Designing a minibinder against a Moumouvirus FNIp repeat protein

The target was an FNIp repeat-containing protein from an unclassified Moumouvirus, or possibly one domain of it.

Target sequence: MYDYNKIKNLPYYSRFKYIKYEACDANIPNNITHLEFGWYFNQPIEGCIPDSVTHLTFGSYFNKPIKGCIFNSVIHLTFGWCFNRPIEGCIPNSVTHLRFGYRFNKPIKECIPNSIIHLTLEENFYEENEKYINPNIIIKTY

The starting design was a helical minibinder of 67 residues: GFIKEAKELYGEIKSAPKNLLKIAIPWAYELLDDVKDFKAKHPNSPEAAELIAEVEAQIPKMEKEAQ

The target's site was rich in aromatic side chains. Loops supplied W39, Y40, S60, Y61, W81, C82, Y102 and R103, while strands supplied R99 and Y142. These names always denote target residues, and all mutations were in the binder. Every structure and every effect on binding was a computer prediction, not a measurement.

The first candidate carried A16→M, in the loop after helix 1, and D37→R, in helix 2. Predicted affinity decreased relative to the start. Methionine rested against the target's W39, as alanine had, but arginine gave up the aspartate's hydrogen bond to Y102. That loss may have mattered, although neither mutation was tried alone.

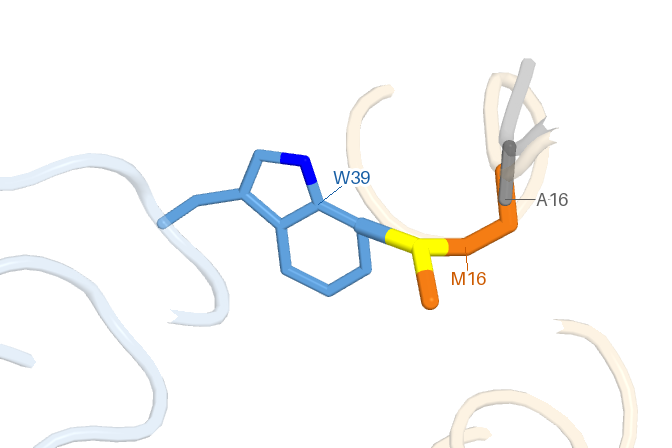
A16→M beside the target's W39, with the old side chain gray, the new one orange and target residues blue. Throughout, dashed lines are the polar contacts of just the one model drawn; the description keeps to bonds found in a majority of the models.

With E8→K in helix 1 and L20→N in the loop, predicted affinity stayed about level. Position 8 had no stable partner in either form. Asparagine only grazed the target's Y40, where leucine had packed, and the binder's A6 lost contact with W81, apparently at little net cost.

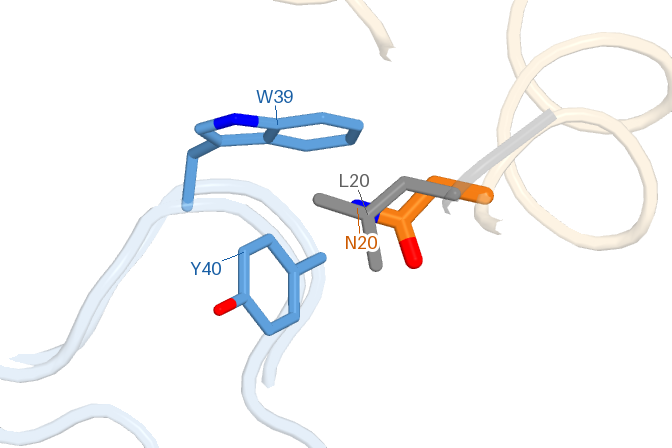
L20→N with the target's W39 and Y40.

I23→F, in helix 2, left predicted affinity essentially unchanged. Isoleucine had lain against the target's Y40 and Y61, whereas phenylalanine met W39 and Y40. Exchanging one aromatic neighbour for another seemed an even trade.

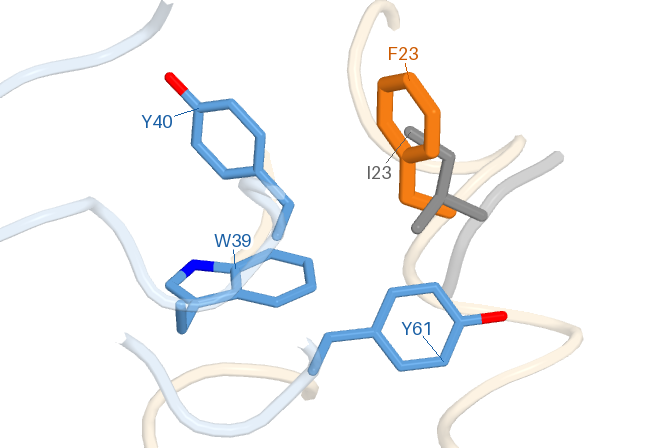
I23→F with the target's W39, Y40 and Y61.

The next candidate combined E5→D, L9→M and E12→V in helix 1 with D34→I in helix 2, and predicted affinity decreased sharply. The original residues had engaged the target's W39, S60, W81, R99, Y102 and R103. Isoleucine could not reproduce D34's hydrogen bond to W81 or salt bridge with R103, but the binder could not be placed reliably, so the cause remained open.

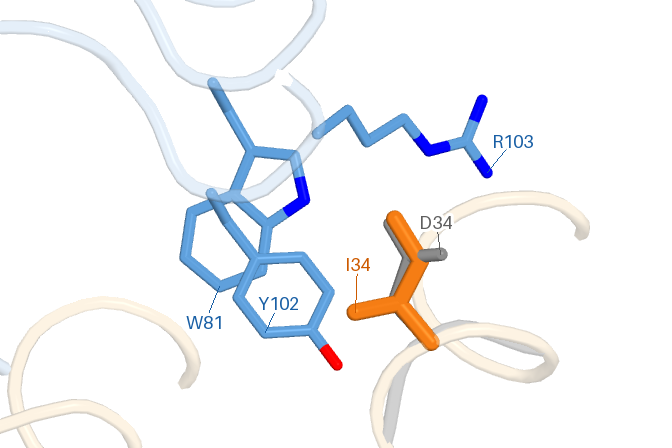
D34→I, laid onto the earlier design's pose, with the target's W81, Y102 and R103.

L31→V, in helix 2, made little difference to predicted affinity. Leucine had just brushed the target's W81, and the shorter valine had no lasting contact, while the binder's D34 gained packing against that ring. Position 31 appeared peripheral.

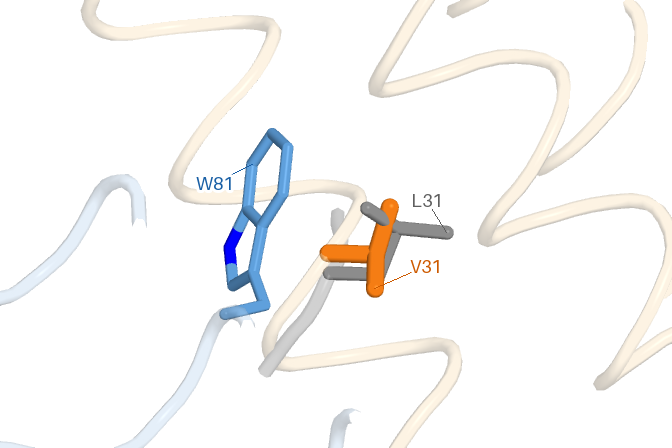
L31→V with the target's W81.

Pairing F2→H in helix 1 with L20→P in the loop brought a large decrease in predicted affinity. Phenylalanine had lain against the target's W81 and Y102, and leucine against Y40. Histidine is more polar and proline restricts the backbone, so either might have been disruptive, but the modelled pose was too uncertain to tell.

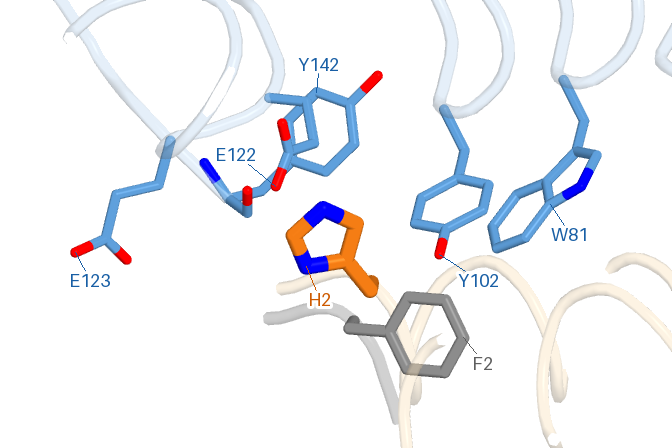
F2→H with the target's W81, Y102, E122, E123 and Y142.

L9→V in helix 1, together with L20→N, increased predicted affinity, and this candidate became the running best. Valine kept leucine's contact with the target's W81, asparagine lightly touched W39 and Y40, and the binder's D34 gained packing against W81. Since L20→N had appeared in a neutral pair, a better fit of the smaller valine was plausible, though unproven.

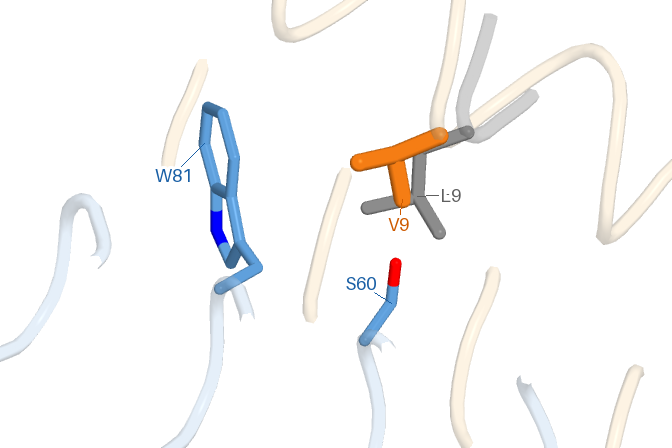
L9→V with the target's S60 and W81.

On that new background, G1→S at the N-terminus and W27→L in helix 2 produced no clear change in predicted affinity. Position 1 stayed at the fringe of the target's Y142. Tryptophan had spanned W39, S60, Y61, W81 and C82, while leucine reached only W39 and Y61. The big ring's extra contacts therefore seemed to add little.

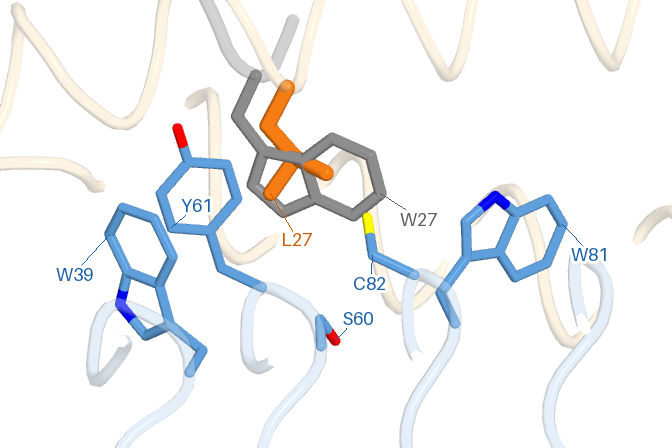
W27→L with the target's W39, S60, Y61, W81 and C82.

E5→D and A16→E together decreased predicted affinity. The shorter aspartate kept the salt bridge with the target's R99 but no longer lay against Y142. Glutamate added a hydrogen bond to W39, which the binder's I23 now also touched, while D34 lost its packing against R103. Lost packing, or the cost of putting a charge beside tryptophan, may have outweighed the gains.

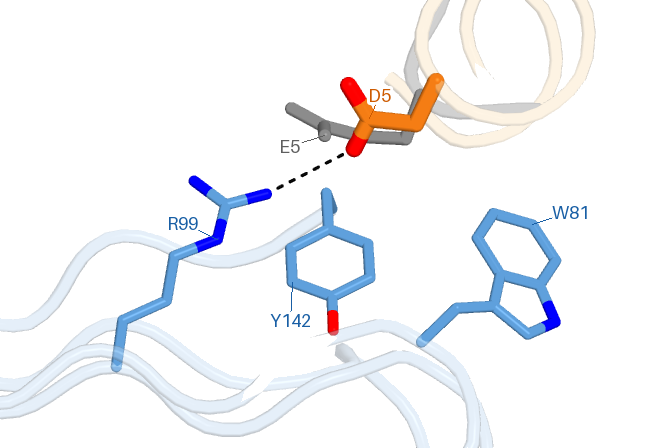
E5→D with the target's W81, R99 and Y142.

Another candidate brought together G1→S, P26→N and E30→I in helix 2, and E50→K in helix 3. Predicted affinity increased, making it the running best. Isoleucine surrendered the glutamate's salt bridge and backbone hydrogen bond with the target's R103, but nestled against Y61, C82 and R103. Asparagine came within reach of Y61, and S1 and K50 had no stable target contact. Nonpolar packing at position 30 and removal of a proline from the helix were both reasonable explanations, but neither was isolated.

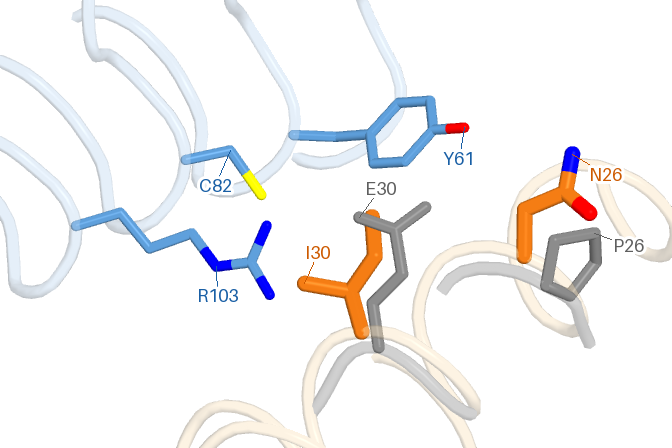
E30→I and P26→N with the target's Y61, C82 and R103.

The combination of F2→M and A6→S in helix 1 with A16→R and N20→H in the loop decreased predicted affinity. M2, R16 and H20 kept their predecessors' target partners, but the more polar S6 only skimmed W81, and the binder's I23 lost Y40. Looser packing against these rings may have contributed.

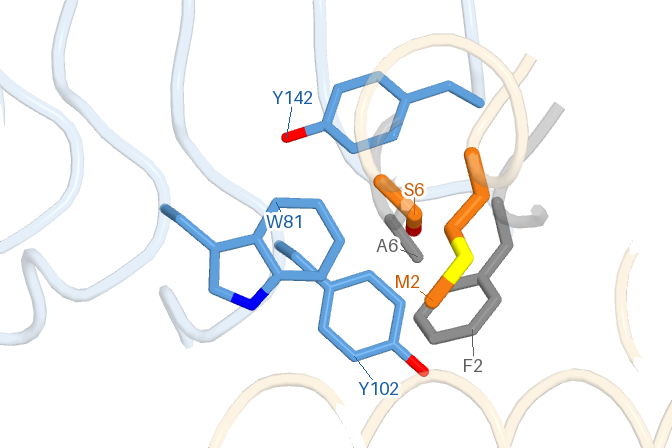
F2→M and A6→S with the target's W81, Y102 and Y142.

E56→S, in helix 3, also decreased predicted affinity. Neither residue made stable contact with the target. Elsewhere, the binder's E12 swapped its hydrogen bond to S60 for a backbone hydrogen bond with Y40, W27 gained Y40, and A16 lost W39. Serine favors helices less than glutamate does, so an indirect effect through the fold was possible, but the contacts did not establish one.

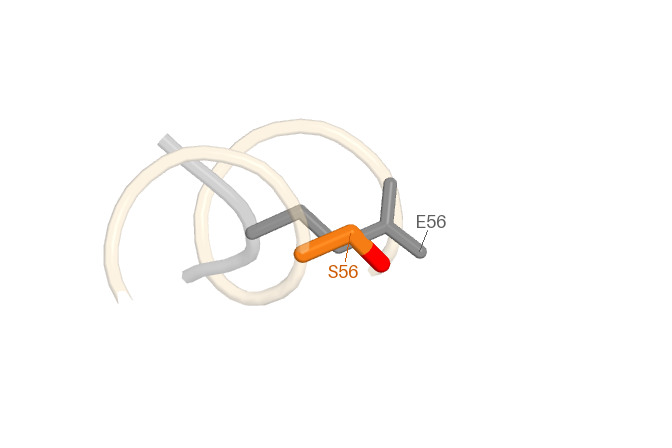
E56→S, with no target residue close enough to be drawn.

W27→L was then tried alone. Predicted affinity increased greatly, and the candidate became the running best. As before, leucine kept the target's W39 and Y61 while releasing S60, W81 and C82, but now the binder's N26 formed a hydrogen bond to Y61. Removing the bulky ring may have let the remodelled helix settle more favorably. The earlier, neutral candidate with L27 had lacked N26, I30 and K50, so the mutation's value appeared to depend on its background.

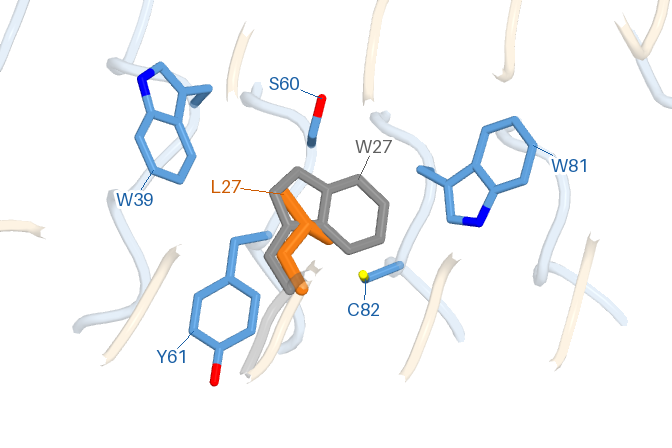
W27→L with the target's W39, S60, Y61, W81 and C82.

Predicted affinity held steady with E12→Y in helix 1. Tyrosine kept the contact with the target's W39 but lost the hydrogen bond to S60, and the binder's A24 gained contact with W39. That bond was apparently dispensable, or offset by the added packing.

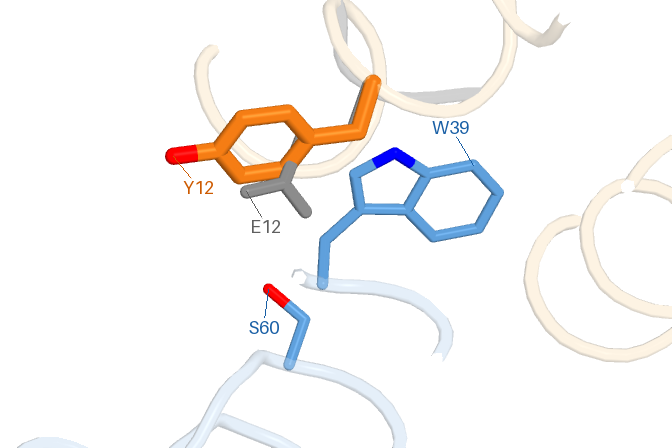
E12→Y with the target's W39 and S60.

When E5→Q, V9→Y, E12→Y and D34→L were combined, predicted affinity decreased steeply. No trustworthy pose emerged. E12→Y had been tolerated alone, which shifted suspicion to the others. Tyrosine might have crowded the target's W81 where valine had fitted, and leucine could not make D34's polar bonds to W81 and R103.

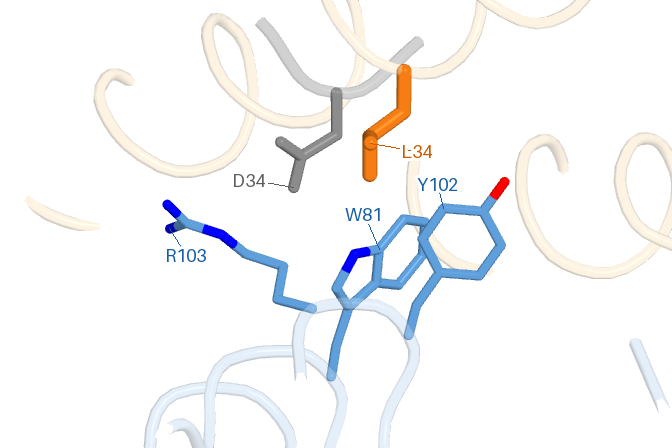
D34→L with the target's W81, Y102 and R103.

S1→Y and F2→V left predicted affinity much as it was. Position 1 still only grazed the target's Y142. Valine kept Y102 and exchanged W81 for Y142, while the binder's V9 gained S60 and I30 regained Y61. In this pairing, position 2 did not need an aromatic ring.

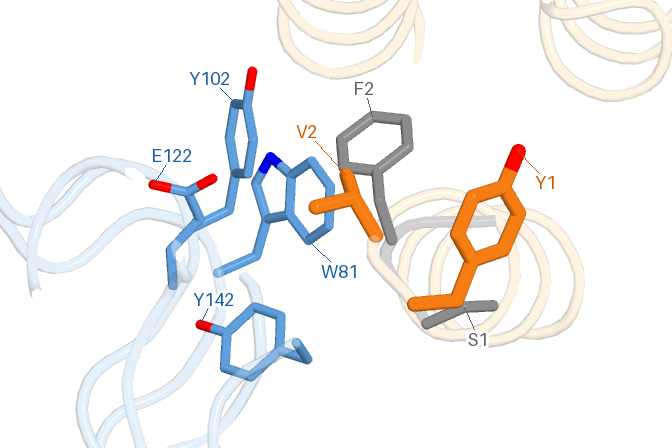
F2→V and S1→Y with the target's W81, Y102, E122 and Y142.

E5→A had no appreciable effect on predicted affinity. Alanine lost both the salt bridge with the target's R99 and the packing against Y142, making only a faint contact with W81. Salt bridges compete with water, which may explain why this one contributed so little.

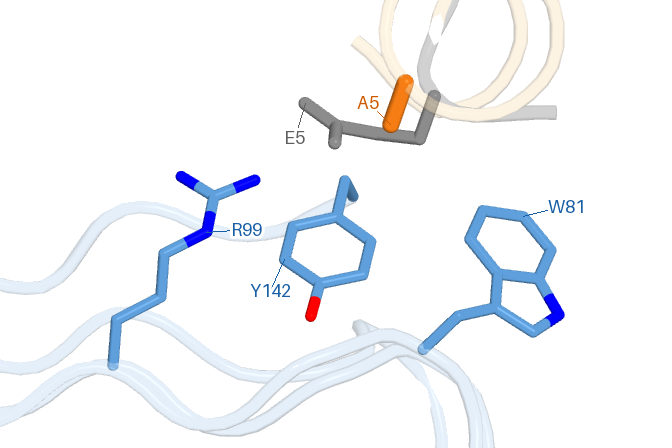
E5→A with the target's W81, R99 and Y142.

With E12→R, predicted affinity decreased. Arginine stayed against the target's W39 and replaced the hydrogen bond to S60 with a backbone hydrogen bond involving Y40. Tyrosine had lost the S60 bond without penalty, so the positive charge or the altered geometry was a likelier cause.

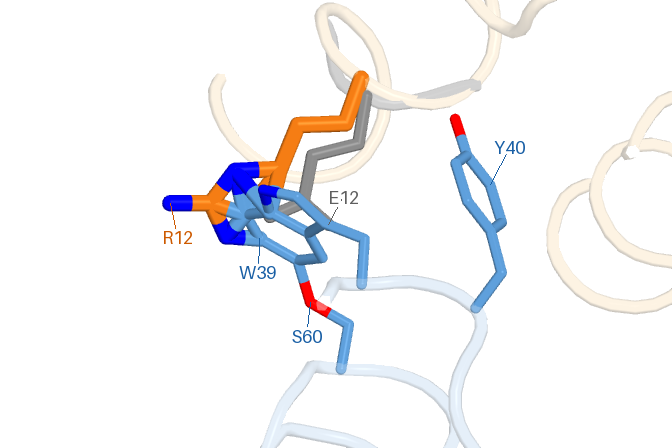
E12→R with the target's W39, Y40 and S60.

E12→Q and N20→L, joined by N26→S and D33→S in helix 2, gave about the same predicted affinity as the running best. Glutamine preserved the contacts with the target's W39 and S60, and leucine those with W39 and Y40. S26 still hydrogen-bonded to Y61, and position 33 remained marginal to R103. Different side chains seemed able to do the same jobs.

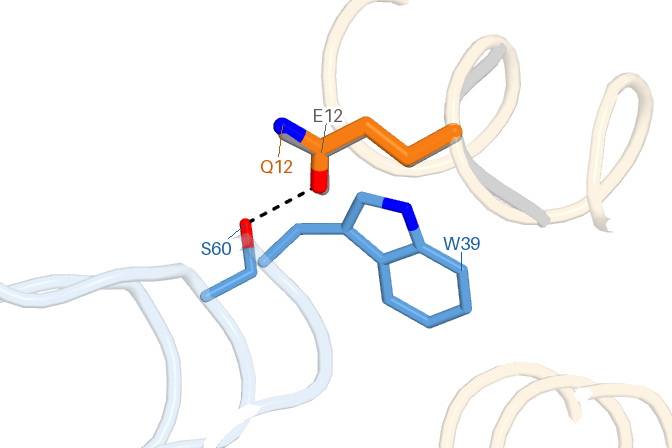
E12→Q with the target's W39 and S60.

The overall best was the candidate made by adding W27→L alone. It carried G1→S, L9→V, L20→N, P26→N, W27→L, E30→I and E50→K, with a confidently modelled interface and much higher predicted affinity than the start.

Final sequence: SFIKEAKEVYGEIKSAPKNNLKIAINLAYILLDDVKDFKAKHPNSPEAAKLIAEVEAQIPKMEKEAQ

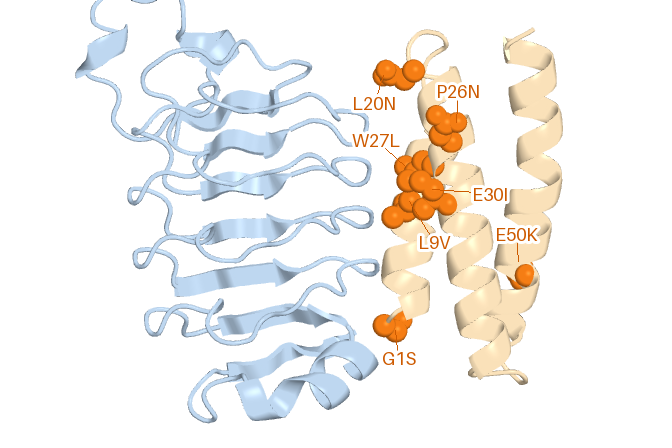
The whole final complex, with the target pale blue, the binder pale orange and side chains that differ from the start as orange spheres.

Overall, the predictions favored modestly sized nonpolar side chains against this target's aromatic loops: binder A6 and V9 at W81, A16 at W39, L27 at W39 and Y61, and I30 at C82 and R103. Hydrophobic residues also suited positions 2 and 23. Among polar contacts, the best designs had a small hydrogen-bonding residue at 26 for Y61, and aspartate at 34 for W81 and R103. Positions 5, 12 and 20 allowed some variety.

The predictions argued against tryptophan at 27 once N26 and I30 were present, arginine at 12, and serine at 56. Hydrophobic replacements for D34, larger residues at 9 or 16, and histidine at 2 with proline at 20 also deserved caution, although they appeared only in combinations that lowered predicted affinity and were never tested singly.